The target is an I78 family peptidase inhibitor from Sphingomonas, or possibly one domain of it.

Target sequence: MMKAFPLVALTLLACAPQPPLPGPAGKACSTARLGKLTGKVATVGLANEALKRSGATTSRAIGPGDAVTMDYRADRLNIHLDAKGNVDHFTCG

Starting nanobody, numbered sequentially along the chain: QVQLVESGGGLVQVGGSLRLSCVVSGSIPGFIGMGWYRQAPGKRREMVADIFSPDNPDYAGSVKGRFTISRDNAKKTSYLQMNNVKPEDTGVYYCRLLSRRFYWGQGTQVTVSS

This is the structural model for those sequences.
């Protein structure tokens, strides 16, 4: 007398390519790969490239004379622009 | 050529709400982002809220959870919804546009009274 086993439908999740992890553990934003972007005109394309290279999840533009002592966010890229809209430098926070 | 016009400022009681609008006119090559800044007398202009690329709002810690920035790209308009206002929210509120350079509006006064 054979016991009927319920057929368990095993949903095989196809392995989608995993996105690369951000940089080393504990590091959500880095400026190390951003040097080539300084001096360029800020555009949506530049901001997206800077975000990608930095590993940050969000960005903001900081203009001349803006306060830079705002709340710290480890996952945020700060894009410091001059008055003409060119990239002056980058910071994380 | 490019002009930013704020509206919606005025007197509001503590705990009340106010909605600011900023309409951009003129040709805007390379539009990147919009934000709201404020300045109280004798203080530096500070960021209140900003939408930049990617389209993810950023807020000053003092307003997070009370203020909401949004924009309507079809109308070239940014909004700042100010809820549960406090006396420290008093100041002149400026719209800022980043499009190849920074553009500023004239400012609109917000006064929070008890």
């Amino acid at each position: 007398m054979m016991k009927a086993f319920p057929l368990v439908a095993l949903t095989l999740l196809a392995c989608a390519p995993q996105p690369p992890l951000p940089g080393p553990a504990g590091k959500a934003c880095s400026t190390a790969r951003l040097g080539k972007l300084t001096g360029k005109v800020a555009t949506v394309g530049l901001a997206n490239e800077a975000l990608k290279r930095s590993g940050a999840t969000t960005s903001r533009a900081i203009g001349p004379g803006d306060a830079v002592t705002m709340d710290y966010r480890a996952d945020r890229l700060n894009i410091h622009l001059d008055a003409k809209g060119n990239v002056d430098h980058f910071t994380c926070g | 050529q490019v002009q930013l016009v704020e509206s919606g400022g005025g007197l509001v009681q503590v705990g009340g709400s106010l909605r600011l609008s900023c309409v951009v006119s003129g040709s805007i090559p390379g539009f990147i982002g919009m934000g709201w800044y404020r300045q109280a007398p004798g203080k530096r202009r500070e960021m209140v809220a900003d939408i930049f690329s990617p389209d993810n709002p950023d807020y000053a810690g003092s307003v997070k959870g009370r203020f909401t920035i949004s924009r309507d790209n079809a109308k070239k308009t940014s909004y700042l919804q100010m809820n549960n206002v406090k006396p420290e929210d008093t100041g002149v509120y400026y719209c800022r546009l980043l499009s190849r350079r920074f553009y500023w509006g004239q400012g609109t006064q917000v006064t929070v009274s008890s």

All structures and binding effects here are computed predictions that experiments would have to confirm.

## Candidate 1: positions 52, 96 and 100

We begin with F52N+R96K+R100K. The nanobody's F52, in CDR2, rests against target A47, S59, R60, A61 and I79. In CDR3, R96 hydrogen-bonds to the backbone of target A61 and forms a salt bridge with D66, while R100 grazes target V41, K84 and G85.

The candidate ranks worse, with no reliable binding pose. Losing the aromatic ring or arginine's hydrogen-bonding geometry could matter, but we cannot separate the changes.

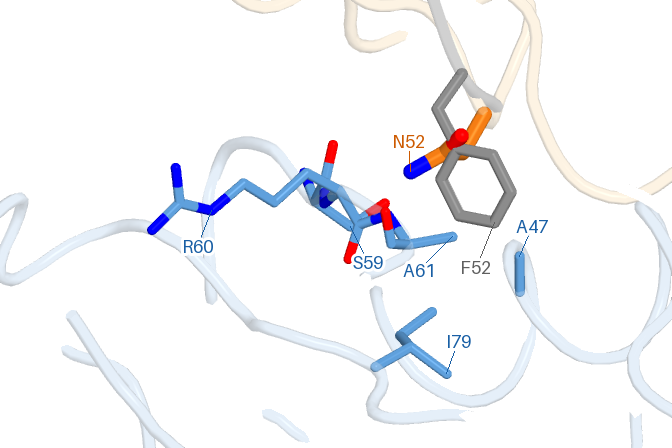
F52N, with the old side chain in gray, the new in orange, and target A47, S59, R60, A61 and I79 in blue. Throughout, dashed lines are the polar contacts of just the one model drawn; only those that persist from model to model count as bonds in the text.

## Candidate 2: position 100

R100F puts an aromatic ring in place of the arginine that brushes target V41, K84 and G85.

This is predicted to diminish binding. The model finds no convincing pose, and such light original contacts do not explain why. We keep the starting design.

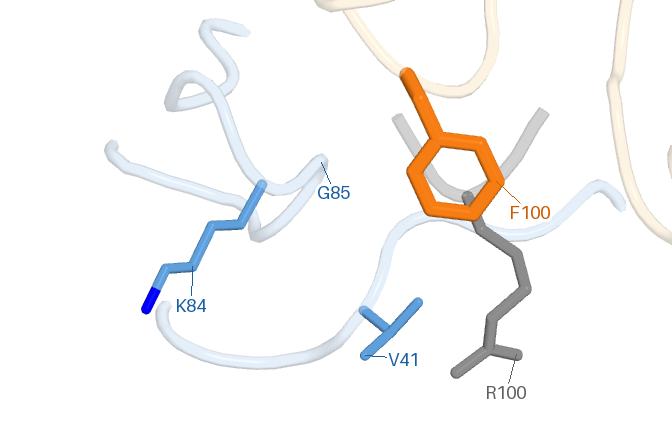
R100F laid onto the earlier pose, near target V41, K84 and G85.

## Candidate 3: position 32

In CDR1, I32 lies against target A42 and T43. The change is I32T.

The nanobody is predicted to bind worse, and its placement becomes uncertain. Threonine keeps the branched shape but adds a hydroxyl, which may suit this small nonpolar contact poorly.

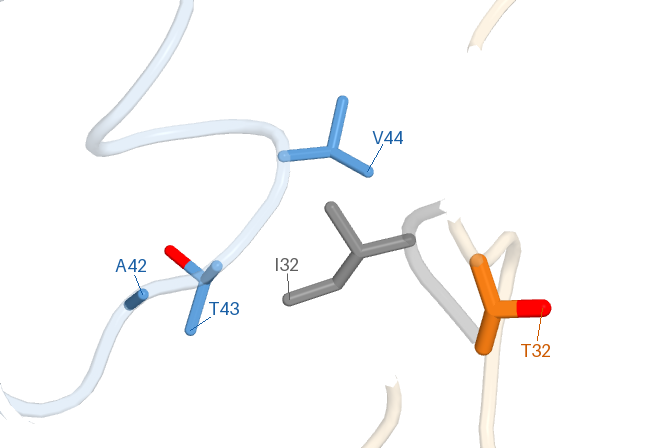
I32T laid onto the earlier pose, near target A42, T43 and V44.

## Candidate 4: position 57

P57I replaces a CDR2 proline that has no persistent contact with the target.

It is predicted to stabilize the complex and becomes the running best. I57 only skims target T58, but the nanobody's D50 now meets target R60, and its N56 hydrogen-bonds to target N48 and leans on L51. Removing proline's backbone constraint may let the loop settle more closely.

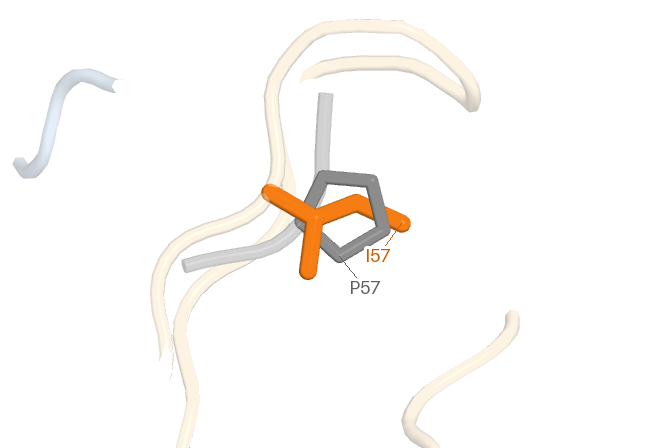
P57I, with the old binder laid onto the new pose and no target residue close enough to draw.

## Candidate 5: positions 52, 59 and 102

Next is F52V+Y59F+F102L. F52 sits against target A47, R60, A61 and I79, and Y59 has a backbone hydrogen bond to target R73. F102, in CDR3, covers target A61, I62, G63, P64 and L81.

The combination ranks far worse and yields no dependable pose. Shrinking both phenylalanines probably removes too much packing, though each change's share is unknown.

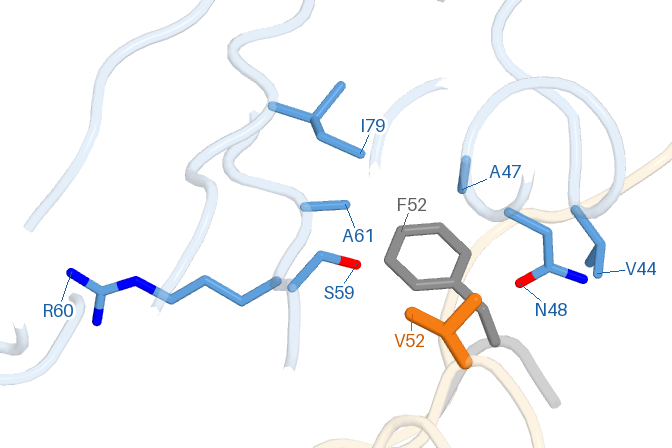
F52V among target V44, A47, N48, S59, R60, A61 and I79.

## Candidate 6: positions 57 to 59

I57S+D58E+Y59D rewrites a stretch of CDR2. I57 grazes target T58, D58 hydrogen-bonds to T58 and forms salt bridges with target R73 and R76, and Y59's backbone bonds to R73.

Together they are predicted to be harmful. Those interactions survive, but the nanobody's F52 loses target I79, and its F102 loses target I62 and P64. Perhaps the longer glutamate shifts the binder, but no change is isolated.

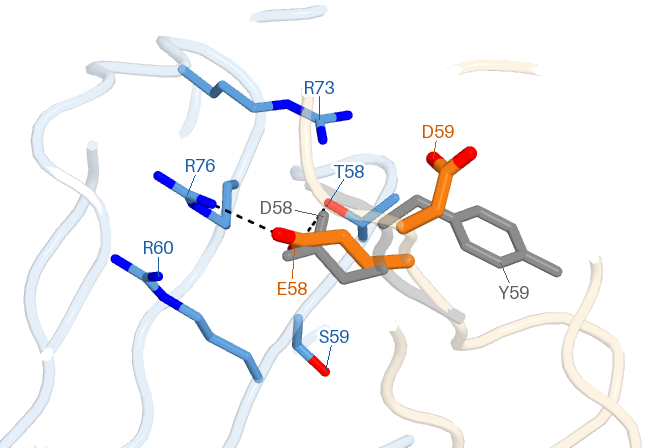
D58E and Y59D beside target T58, S59, R60, R73 and R76.

## Candidate 7: position 32

I32V trims one carbon from the side chain resting on target A42 and T43.

This is predicted to boost binding, so it joins P57I in the running best. V32 keeps the same partners, while the nanobody's Y59 loses its backbone bond to target R73. The contacts do not explain the gain, but the comparison with similarly sized threonine suggests a preference for something compact and nonpolar.

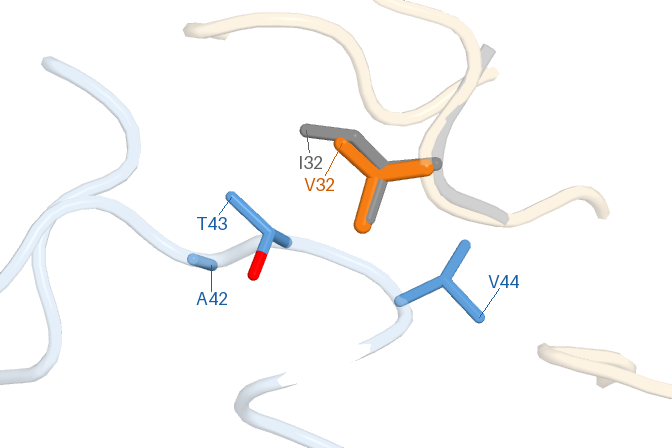
I32V next to target A42, T43 and V44.

## Candidate 8: position 52

F52W enlarges the ring that lies against target A47, R60, A61 and I79.

The result ranks worse. Tryptophan reaches target A42 and T43 and hydrogen-bonds to S59, but leaves R60. Meanwhile, the nanobody's V32 loses target A42, and its S53 loses a hydrogen bond to target N48. The bigger ring seems to crowd its neighbors.

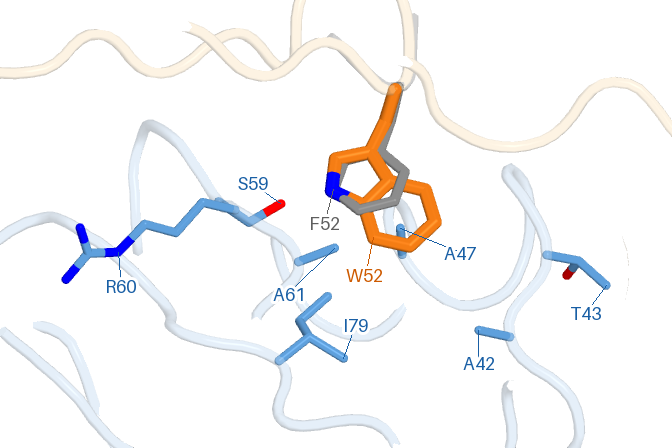
F52W among target A42, T43, A47, S59, R60, A61 and I79.

## Candidate 9: position 58

D58Y replaces the aspartate that bonds to target T58 and pairs with R73 and R76.

It is predicted to destabilize the complex severely, and no credible pose emerges. A bulky, neutral tyrosine cannot form those salt bridges, which likely help anchor CDR2.

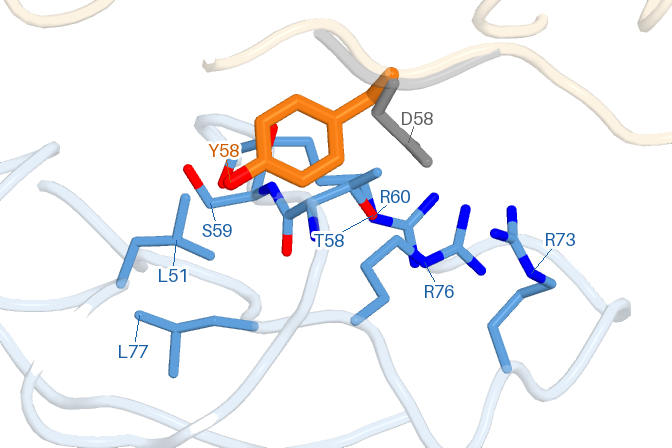
D58Y laid onto the earlier pose, near target T58, R60, R73 and R76.

## Candidate 10: positions 33, 98 and 100

Now consider G33V+L98F+R100G. G33, in CDR1, has no lasting target contact, and L98, in CDR3, touches target L81. R100 now rests on target V41 and shares a backbone hydrogen bond with G85.

This candidate is predicted to bind far worse. V33 brushes target A61, F98 spreads over target A42, L81 and G85, and G100 keeps the backbone bond. However, the nanobody's S53 and N56 both lose their bonds to target N48, and its F102 leaves target A61. Glycine may loosen CDR3, though that is only a guess.

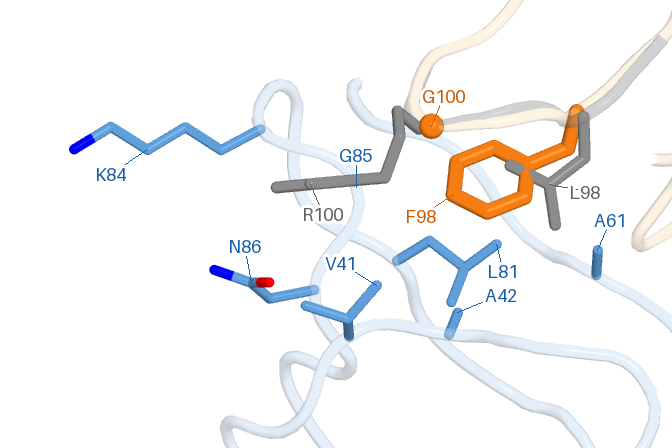
R100G and L98F near target V41, A42, L81 and G85.

## Candidate 11: positions 30, 98 and 100

G30S+L98F+R100G pairs the same CDR3 changes, at the residues meeting target L81, V41 and G85, with one at a CDR1 glycine that makes no regular contact.

Again the ranking is far worse. S30 gains no partner, F98 covers target A42, L81 and G85, and G100 merely skims target A83, K84 and G85. Suspicion falls on the shared changes, without telling us which matters.

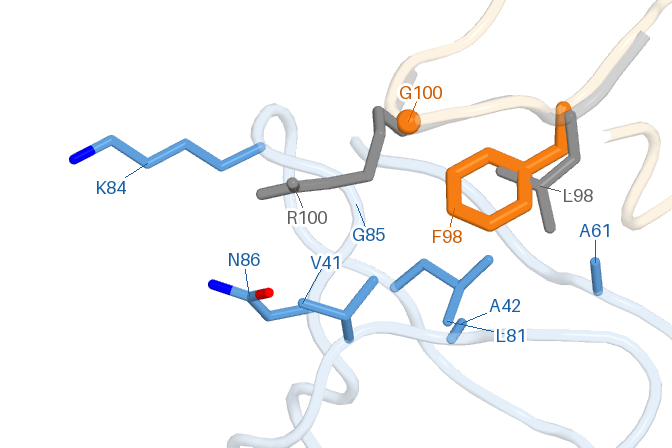
R100G and L98F beside target V41, A42, L81, K84 and G85.

## Candidate 12: position 102

F102L, by itself, swaps out the ring covering target A61, I62, G63, P64 and L81.

It is predicted to be very harmful, leaving the pose unresolved. Leucine is also hydrophobic, so this patch probably needs the ring's broad, flat surface. This change alone could account for candidate 5.

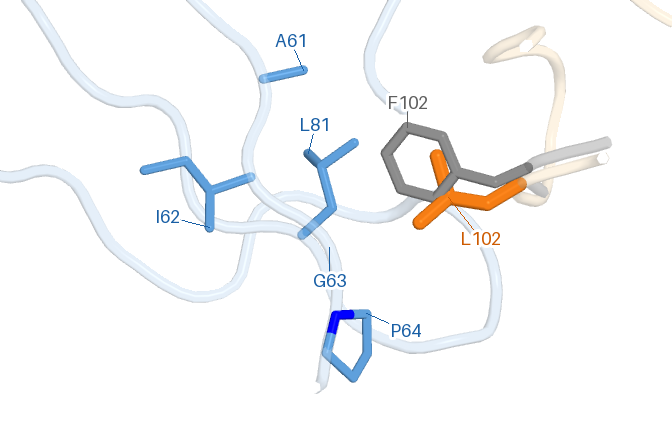
F102L against target A61, I62, G63, P64 and L81.

## Candidate 13: position 100

R100N shortens and neutralizes the residue that touches target V41 and bonds, through its backbone, to G85.

The change is predicted to be harmless but no help, so we keep arginine. N100 only grazes target A83, K84 and G85. Apparently neither the positive charge nor the original contacts are essential.

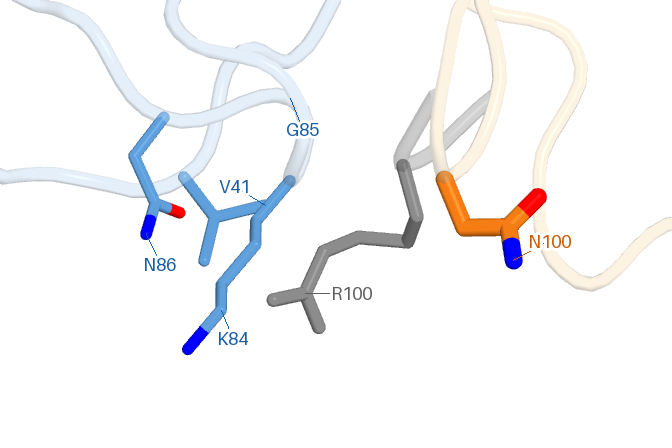
R100N near target V41, K84, G85 and N86.

## Candidate 14: position 102

F102V puts a small, branched side chain where the ring spans target A61 through P64 and L81.

Predicted binding is greatly diminished, with no trustworthy pose. Like leucine, valine probably covers too little of the patch.

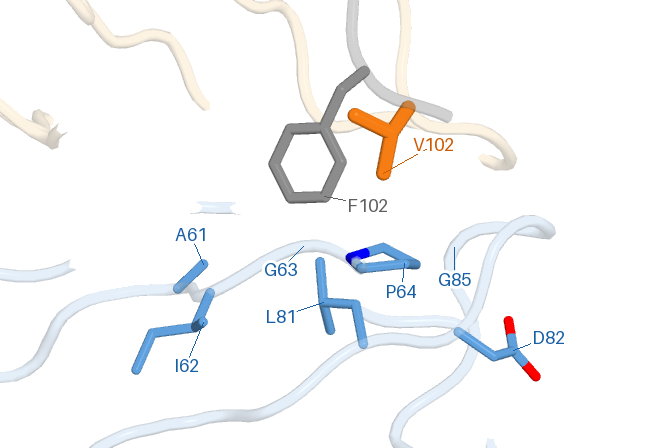
F102V facing target A61, I62, G63, P64 and L81.

## Candidate 15: positions 31, 33 and 98

Here we have F31I+G33V+L98F. In CDR1, F31 brushes target V44 and G33 has no stable partner, while L98 meets target L81.

The candidate is predicted to bind far better, and all its changes enter the running best. I31 still only brushes V44, but V33 now sits on target A61, and F98 on target L81 and G85. The nanobody's framework M47 gains target R60 and its F52 regains target S59, though its R100 leaves target V41.

The larger nonpolar side chains at 33 and 98 plausibly fill gaps. Candidate 10 had both, so the contrast points to a cost from R100G, a benefit from F31I, or both.

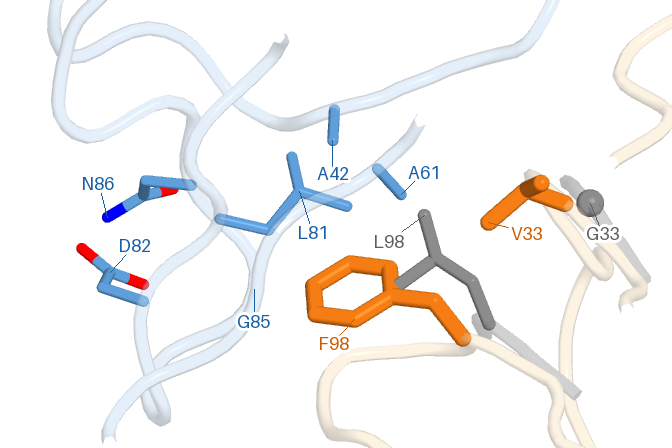
L98F and G33V beside target A42, A61, L81 and G85.

## Candidate 16: positions 53, 55 and 56

S53G+D55S+N56I alters the tip of CDR2. S53 hydrogen-bonds to target N48, and D55 skims target L51. N56 bonds to target N48 and S59 and leans on L51.

The set is predicted to destabilize the complex strongly. G53 just grazes target V44, S55 has no steady partner, and I56 lies against target L51, T58 and S59 without hydrogen bonds. The nanobody's D58 also loses its bond to target T58. Nonpolar packing seems a poor substitute for this polar network.

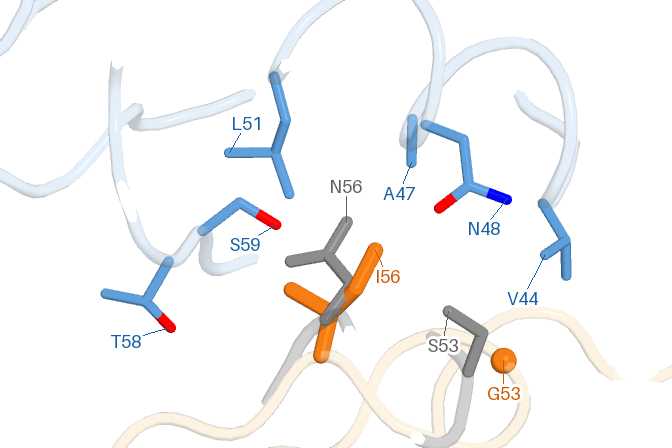
N56I and S53G near target V44, N48, L51, T58 and S59.

## Candidate 17: positions 57, 59 and 102

In I57V+Y59L+F102Y, the old I57 lightly touches target T58 and S59, Y59 brushes target R73, and F102 covers target A61 through P64 and L81.

This ranks far worse. V57 and L59 keep their faint contacts, but Y102 retains only target G63 and P64. Its hydroxyl may prevent the ring from seating, although the other changes could contribute.

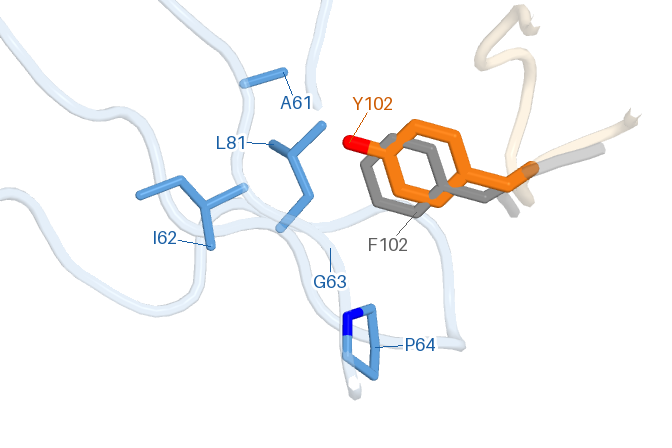
F102Y beside target A61, I62, G63, P64 and L81.

## What the target wants

The best design is candidate 15, carrying F31I+I32V+G33V+P57I+L98F. It ranks far better than the start and has a confidently predicted interface.

Final sequence: QVQLVESGGGLVQVGGSLRLSCVVSGSIPGIVVMGWYRQAPGKRREMVADIFSPDNIDYAGSVKGRFTISRDNAKKTSYLQMNNVKPEDTGVYYCRLFSRRFYWGQGTQVTVSS

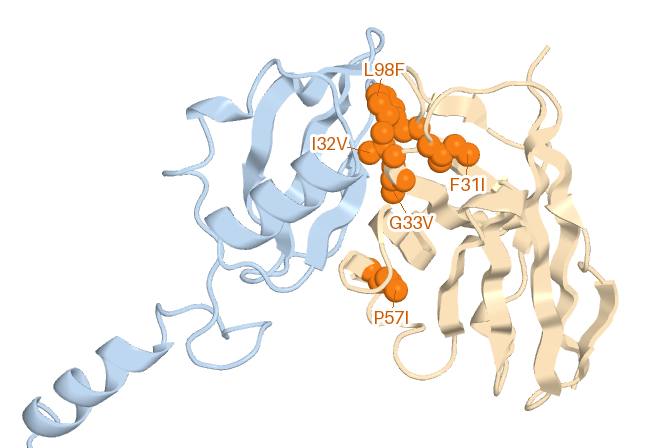
The final complex, with the target in pale blue, the binder in pale orange, and side chains that differ from the start as orange spheres.

The predictions favor phenylalanine at nanobody positions 52 and 102, on either side of target A61, and a compact nonpolar V32 against target A42 and T43. They also favor I31, V33 and F98 as a group, and isoleucine over proline at 57.

Around that packing, the favored design keeps its polar anchors. Its D58 pairs with target R73 and R76, its R96 with target D66, and its S53 and N56 with target N48. Of these, only D58 is tested alone.

The predictions argue against tryptophan at 52, smaller aliphatic residues at 102, threonine at 32, and giving up the charge at 58. Position 100 tolerates arginine or asparagine, but phenylalanine is disfavored there and glycine is suspect.